# A nanobody against a DUF4267 domain-containing protein

The target, a DUF4267 domain-containing protein from Actinomycetes: MEKEQARQLAETVAWGRIAIGVTALVAPTLPLRPWVGRDFAWQPRAKLLARSLGARDLALGIGVILALRHDGPVRGWVEGSGVADAGDCLSTLLAFGKLPKSGRWLVLLSAAGAAAAARIAAPAVD

The starting nanobody: QVQLVESGGGLVQAGGSLRLSCAASGLTISGYNLGWFRQAPGKEREFVAAIDPYDITDYADSVKGRFTISRDNSKNTQYLQMNSLKPEDTAVYYCAAQDEYSFDYSDPDVYWGQGTQVTVSS

Predicted complex (target, then binder):
Amino acid sequence: MEKEQARQLAETVAWGRIAIGVTALVAPTLPLRPWVGRDFAWQPRAKLLARSLGARDLALGIGVILALRHDGPVRGWVEGSGVADAGDCLSTLLAFGKLPKSGRWLVLLSAAGAAAAARIAAPAVD
Amino acid sequence: QVQLVESGGGLVQAGGSLRLSCAASGLTISGYNLGWFRQAPGKEREFVAAIDPYDITDYADSVKGRFTISRDNSKNTQYLQMNSLKPEDTAVYYCAAQDEYSFDYSDPDVYWGQGTQVTVSS
């Protein structure tokens, strides 16, 4: 993959991650409900957990964007984002039978796609 | 002081309809996730329906196509229209409100009504 293609892919994924992160911080049950289910989204403290995950995604996405904008090292941010996505895949797989039928696939495929994008882009971004 | 007051419960024959209302005071429902849960004797409380601040609705599989949740922000009230009622729908129905946007964790995460009985006879 060419450097410019890799940087464009990393930027696109980062903006998507920022959007998800902001959404989870502001409206935490919106991303939580399709992922972990209606019953859990209504439990006390679910907002705390959703917002913490949103803060993680926001920090990773902002890290990529700032590194790109300031012409700094991008690879570490992209790899770190990929680790977070792989962790989301693993967590989703470990609980798979207990998760909403369509939402578990949505999250699994989205996280797997983002992790794959990170693996492909990371060697070429710098 | 936040208060949710259910009304509209009662006894109805199978195949009939009921409309539950949940009037809120002490909060403005427009920013809240709203929902209904039910608990039959000897069973765990189960999710029935929800509507978020963006009017996206969600339903338990057992009630899809028969129940409709809605909200009227001008009356600060949410509704559950229950059609084609079955004896299996017999339960105490609870309305619920959860503040989607607040960062104030000193209050309860979810506000609950006291419940209204719905009984569906054969």

The site is mostly helical. It offers nonpolar surface at target Val26, Ala27, Leu30, Trp42 and Pro44, and positive charge at Arg33, Arg38, Arg45, Lys47 and Arg51. The nanobody meets it with CDR3, helped by CDR2, CDR1 and framework residues. Numbering runs sequentially along each chain, without an antibody scheme.

Nothing here is measured: the structures are predicted, and each binding change reflects how the predicted interface scores. Every variant is built on, and compared with, the best design so far, the incumbent.

## 1. Gln98Met

In the binder's CDR3, Gln98 hydrogen-bonds to the backbone of target Ala41 and lies against Trp42. Methionine is predicted to destabilize the complex, and no reliable pose emerges. A thioether cannot donate that hydrogen bond, which may explain the loss here.

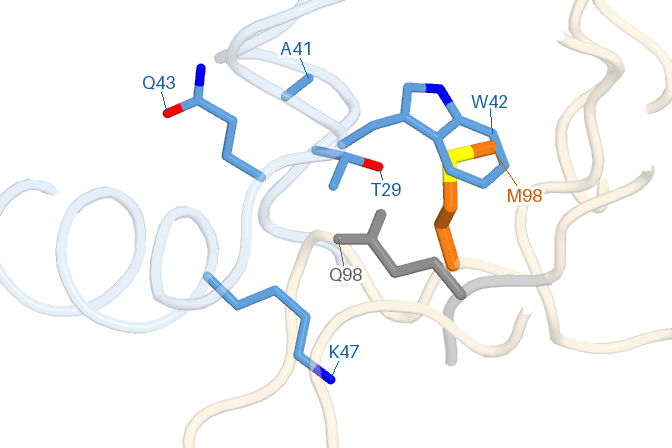
Gln98Met overlaid on the earlier pose, with the old side chain gray, the new one orange, and target residues including Ala41 and Trp42 blue. Throughout, dashed lines are the polar contacts of just the one model drawn; the discussion ignores those that don't recur across predictions.

## 2. Asp99Ala

Asp99, next along CDR3, bonds to target Lys47 through its own backbone. The alanine variant is inferior by the score and cannot be placed with confidence. Alanine has the same backbone, so the carboxylate may contribute through loop shape or attraction to the basic site.

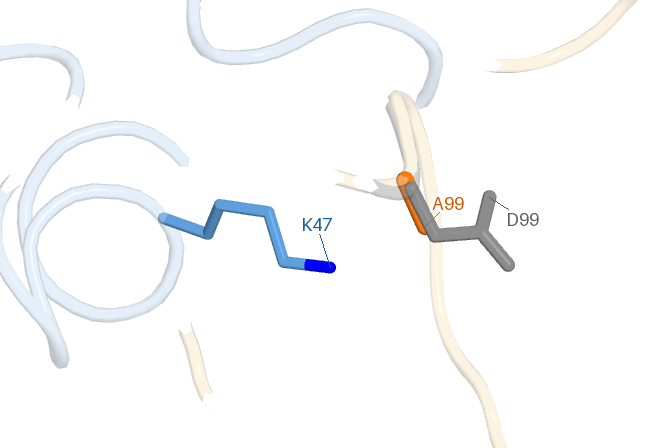
Asp99Ala overlaid on the earlier pose, beside target Lys47.

## 3. Asp58Ser

Asp58 of CDR2 rests against target Arg38 and forms a salt bridge with it. Serine is predicted to destabilize the complex, leaving the pose uncertain. Losing the charge pair is the likely cause.

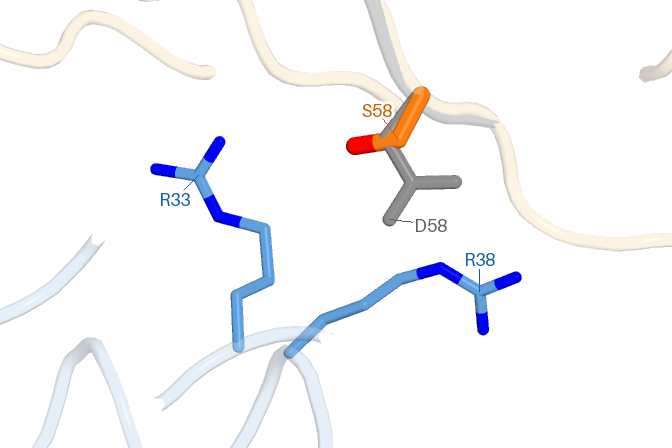
Asp58Ser overlaid on the earlier pose, with target Arg33 and Arg38.

## 4. Tyr54Phe

Tyr54 in CDR2 has no persistent contact with the target. Removing its hydroxyl is predicted to stabilize the complex, and this variant becomes the incumbent. Phe54 makes no lasting contact either, although binder Ser102 gains a backbone hydrogen bond to target Lys47. The contacts offer no direct explanation.

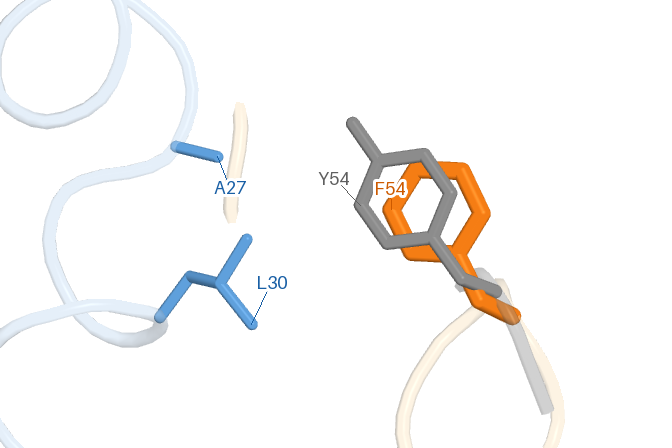
Tyr54Phe with target Ala27 and Leu30.

## 5. Ala97Tyr

Ala97 at the base of CDR3 only grazes target Trp42. Tyrosine is inferior by the score and yields no dependable pose. The ring may be too bulky for this position.

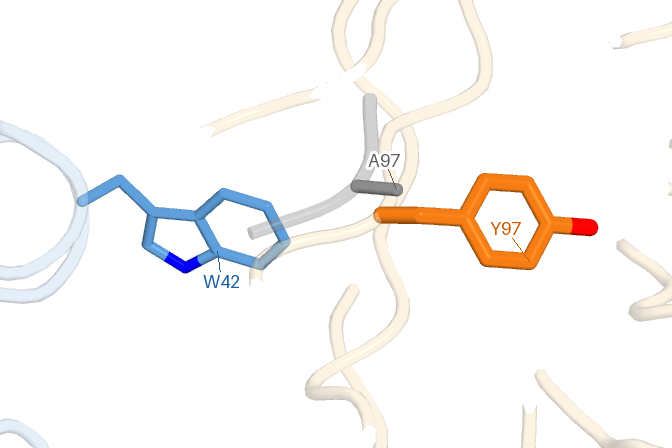
Ala97Tyr near target Trp42.

## 6. Glu100Thr

Glu100 of CDR3 lies against target Ala27 and Thr29, hydrogen-bonds to both the side chain and backbone of Thr29, and bonds to Arg51 through its own backbone. The replacement is predicted to destabilize the complex, and the pose becomes unreliable. Short, neutral threonine probably cannot reproduce the bonds to Thr29.

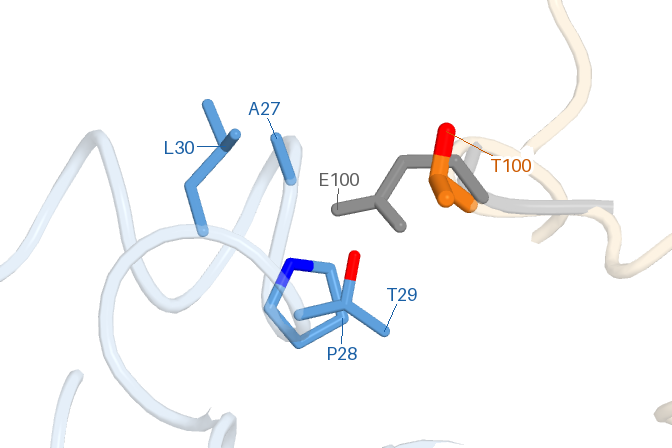
Glu100Thr with target Ala27, Pro28, Thr29 and Leu30.

## 7. Tyr101Phe

The ring of CDR3 Tyr101 sits on target Val26 and Ala27. Phenylalanine proves superior by the score and is carried forward. It keeps both contacts and adds a backbone hydrogen bond to Arg51. Elsewhere, binder Phe54 settles against target Leu30 and Asp52 against Arg33, while Tyr59 loses its backbone bond to Arg38. A ring without a hydroxyl plausibly suits this nonpolar patch better.

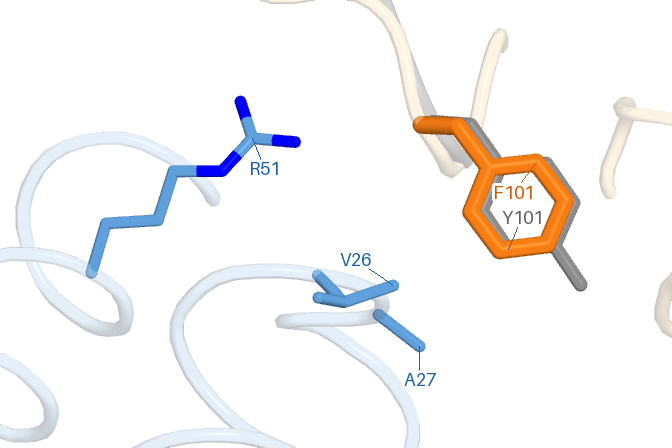
Tyr101Phe with target Val26, Ala27 and Arg51.

## 8. Ala97Tyr

This replacement returns with both new phenylalanines in place, where Ala97 still just brushes target Trp42. Again the variant is inferior by the score. This time it has a pose, in which binder Asp109 gains a salt bridge to target Lys47, but Tyr97 hardly reaches Trp42. The added bulk seems to buy no packing.

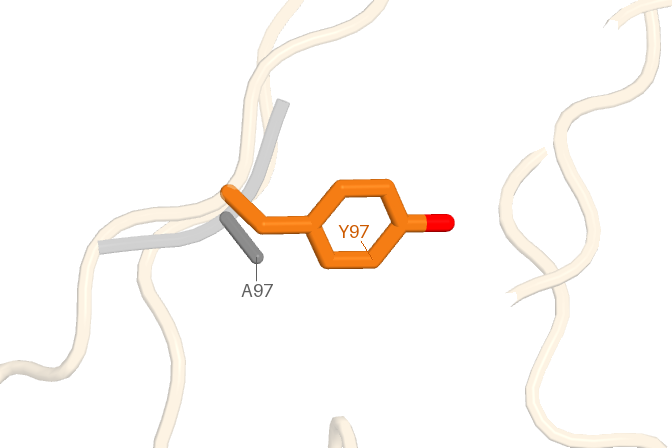
Ala97Tyr, with no target residue close enough to draw.

## 9. Phe103Asn

Phe103 in CDR3 packs against target Arg51. Asparagine is predicted to destabilize the complex severely, and no credible pose remains. An aromatic face can give arginine broad contact and cation–π attraction, which a small amide would not replace.

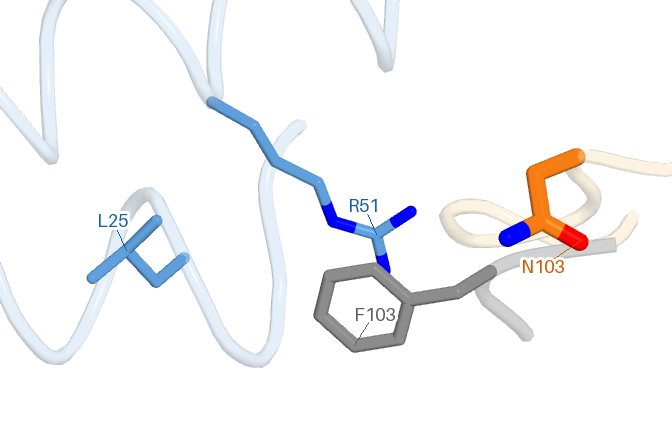
Phe103Asn overlaid on the earlier pose, with target Leu25 and Arg51.

## 10. Gln98Met, Pro108Asp and Val110Ile

Three CDR3 positions change together. Gln98 bonds to the backbone of target Ala41 and touches Trp42, Pro108 has no regular contact, and Val110 lies on Trp42. The combination is predicted to stabilize the complex and becomes the incumbent.

Met98 gives up the hydrogen bond but spans target Trp42, Gln43 and Pro44, and Ile110 reaches Pro44 as well as Trp42. Asp108 makes no persistent contact. Binder Ala50 joins the packing on Trp42, Tyr59 regains its bond to Arg38, and Ser102 adds a bond to Lys47. In exchange, binder Asn33 loses its bond to Thr29, Asp58 its packing on Arg38, and Phe101 its contact with Ala27.

Broader nonpolar coverage may account for the gain, but no one replacement can take the credit. Met98 alone scored below the starting design, so its effect appears to depend on context.

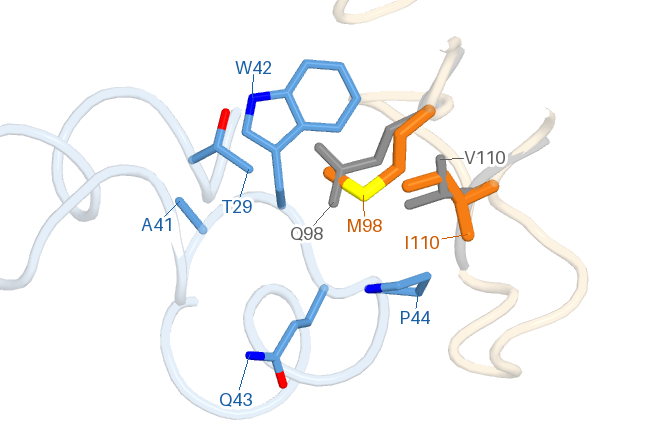
Gln98Met and Val110Ile with target residues including Trp42, Gln43 and Pro44.

## 11. Met98Arg

Binder Met98 now covers target Trp42, Gln43 and Pro44. With arginine, the variant is far inferior by the score. Arg98 hydrogen-bonds to Thr29 and the Trp42 backbone and packs on Trp42, Pro44 and Lys47, but brings its positive charge close to that lysine. Binder Ala50 and Ile110 lose contact with Trp42, and Asp52 no longer packs on Arg33. Repulsion and disturbed packing probably outweigh the new bonds.

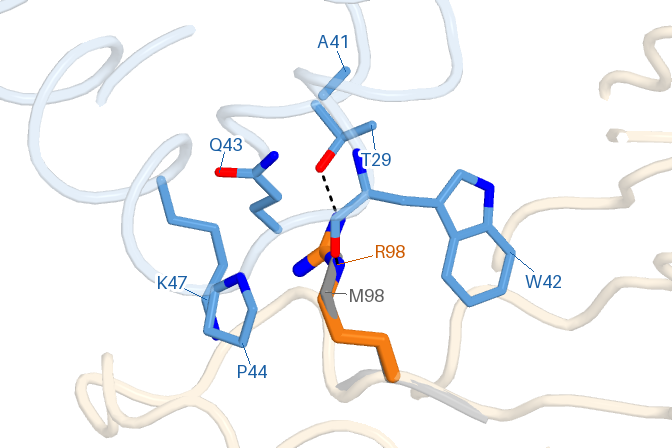
Met98Arg with target residues including Thr29, Trp42, Pro44 and Lys47.

## 12. Tyr59His

Tyr59 of CDR2 bonds to target Arg38 through its backbone. Histidine leaves the score essentially unchanged, and the incumbent stays. His59 only skims Arg38, suggesting that the bond contributes little.

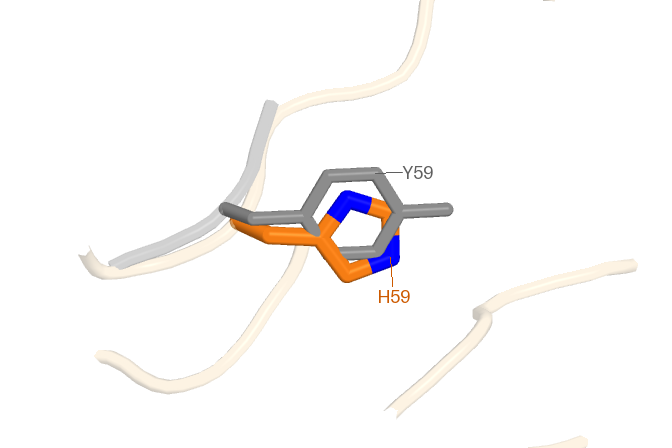
Tyr59His, with no target residue close enough to draw.

## 13. Ala97Val

Valine is a more modest enlargement of binder Ala97, which remains at the fringe of target Trp42. It is predicted to destabilize the complex. Val97 gains no real contact, and neighboring Met98 loses target Gln43. Taken with tyrosine, this suggests that extra volume here disturbs the loop.

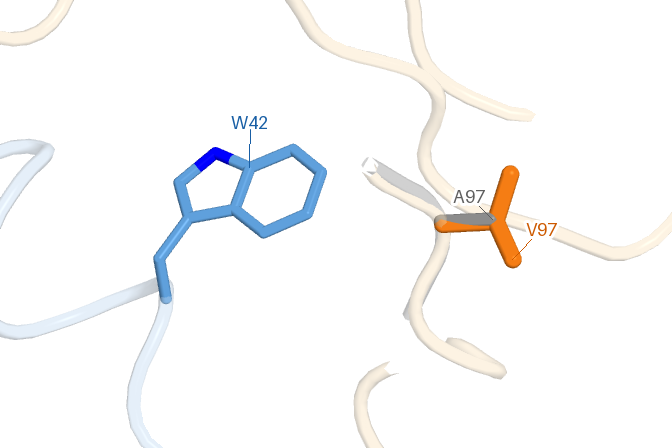
Ala97Val near target Trp42.

## 14. Tyr59Phe

This replacement removes the hydroxyl from binder Tyr59, whose backbone bonds to target Arg38. The predicted effect is neutral, and tyrosine is retained. Like histidine, Phe59 makes only glancing contact with Arg38, so the choice of ring seems unimportant.

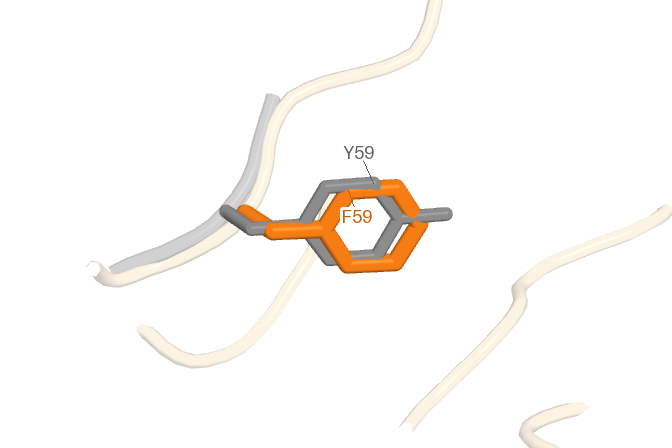
Tyr59Phe, with no target residue close enough to draw.

## 15. Asp99Gln

Binder Asp99 still makes its backbone bond to target Lys47. Glutamine is inferior by the score. That bond survives, but binder Met98 loses target Gln43 and Phe101 loses its backbone bond to Arg51. As with alanine, removing the aspartate may cost favorable charge or loop geometry.

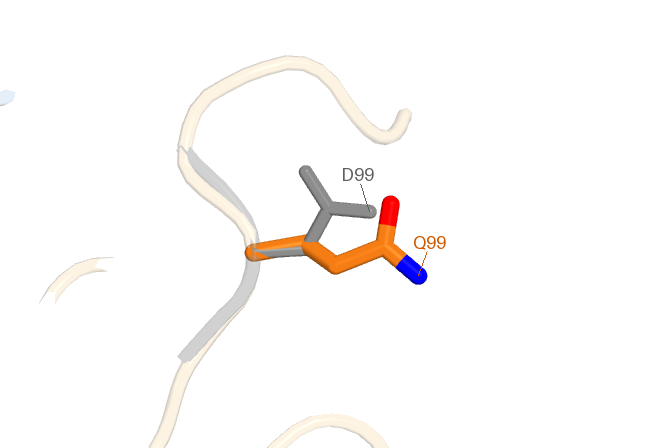
Asp99Gln, with no target residue close enough to draw.

## 16. Asp58Arg

This replacement reverses the charge of binder Asp58, the salt-bridge partner of target Arg38. The prediction is a less stable complex. Arg58 lies against target Arg33, like charge beside like. Binder Asn33 gains a bond to that arginine, but Asp52 loses its packing there and Tyr59 its bond to Arg38. Both replacements at 58 remove the salt bridge, and this one probably adds repulsion.

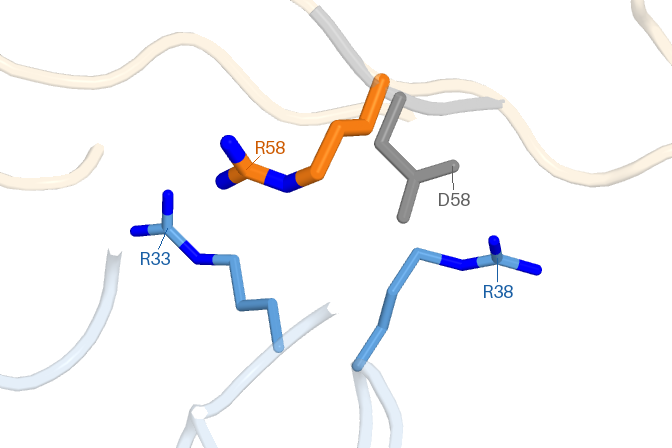
Asp58Arg with target Arg33 and Arg38.

## 17. Asp109Trp

Asp109 in CDR3 rests on target Pro44 and forms a salt bridge with Lys47. Tryptophan is predicted to destabilize the complex greatly, with no trustworthy pose. It removes the charge pair and probably crowds the surface around Pro44.

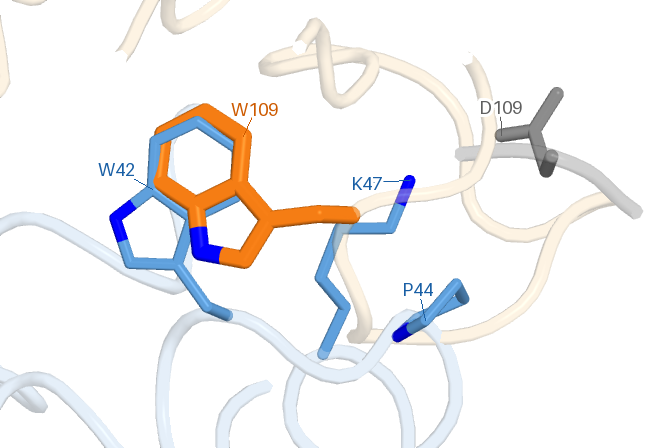
Asp109Trp overlaid on the earlier pose, with target Trp42, Pro44 and Lys47.

## The final design

The best design is variant 10, carrying Tyr54Phe, Gln98Met, Tyr101Phe, Pro108Asp and Val110Ile. It is far superior to the start by the score, and its interface is confidently predicted.

Its sequence: QVQLVESGGGLVQAGGSLRLSCAASGLTISGYNLGWFRQAPGKEREFVAAIDPFDITDYADSVKGRFTISRDNSKNTQYLQMNSLKPEDTAVYYCAAMDEFSFDYSDDDIYWGQGTQVTVSS

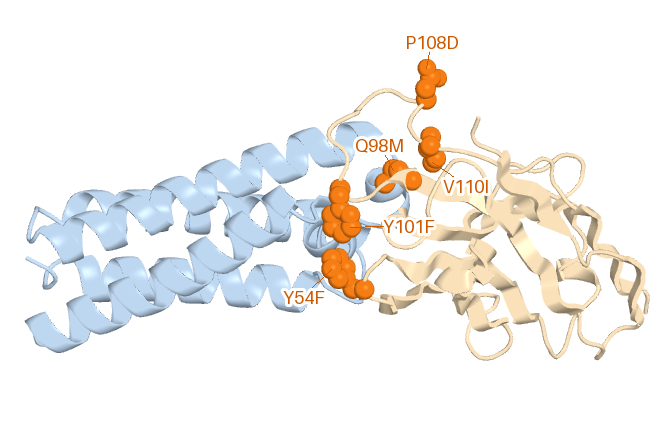
The final complex, with the target pale blue, the binder pale orange, and side chains that differ from the start as orange spheres.

## What this target wants

The predictions favor nonpolar packing combined with acidic partners for the basic residues. Target Trp42 is enclosed by binder Asn33, Phe37, Ala50, Ala96, Met98 and Ile110, the last two also covering Pro44, though their benefit appears only together with Asp108. Phenylalanine is preferred to tyrosine at binder positions 54 and 101, which end up against target Ala27, Leu30 and Val26. Target Arg51 favors the ring of Phe103, and Thr29 the long carboxylate of Glu100.

Binder Asp58 and Asp109 pair with target Arg38 and Lys47, and the predictions favor keeping both, along with Asp99. Asp52 and Asp107 pair with Arg33 and Arg45, although neither was varied. Position 59 tolerates each ring tried. The changes to avoid, by the score, are positive charge at 58 or 98, enlarging Ala97, and giving up the aromatic ring at 103 or the acids at 58, 99, 100 and 109.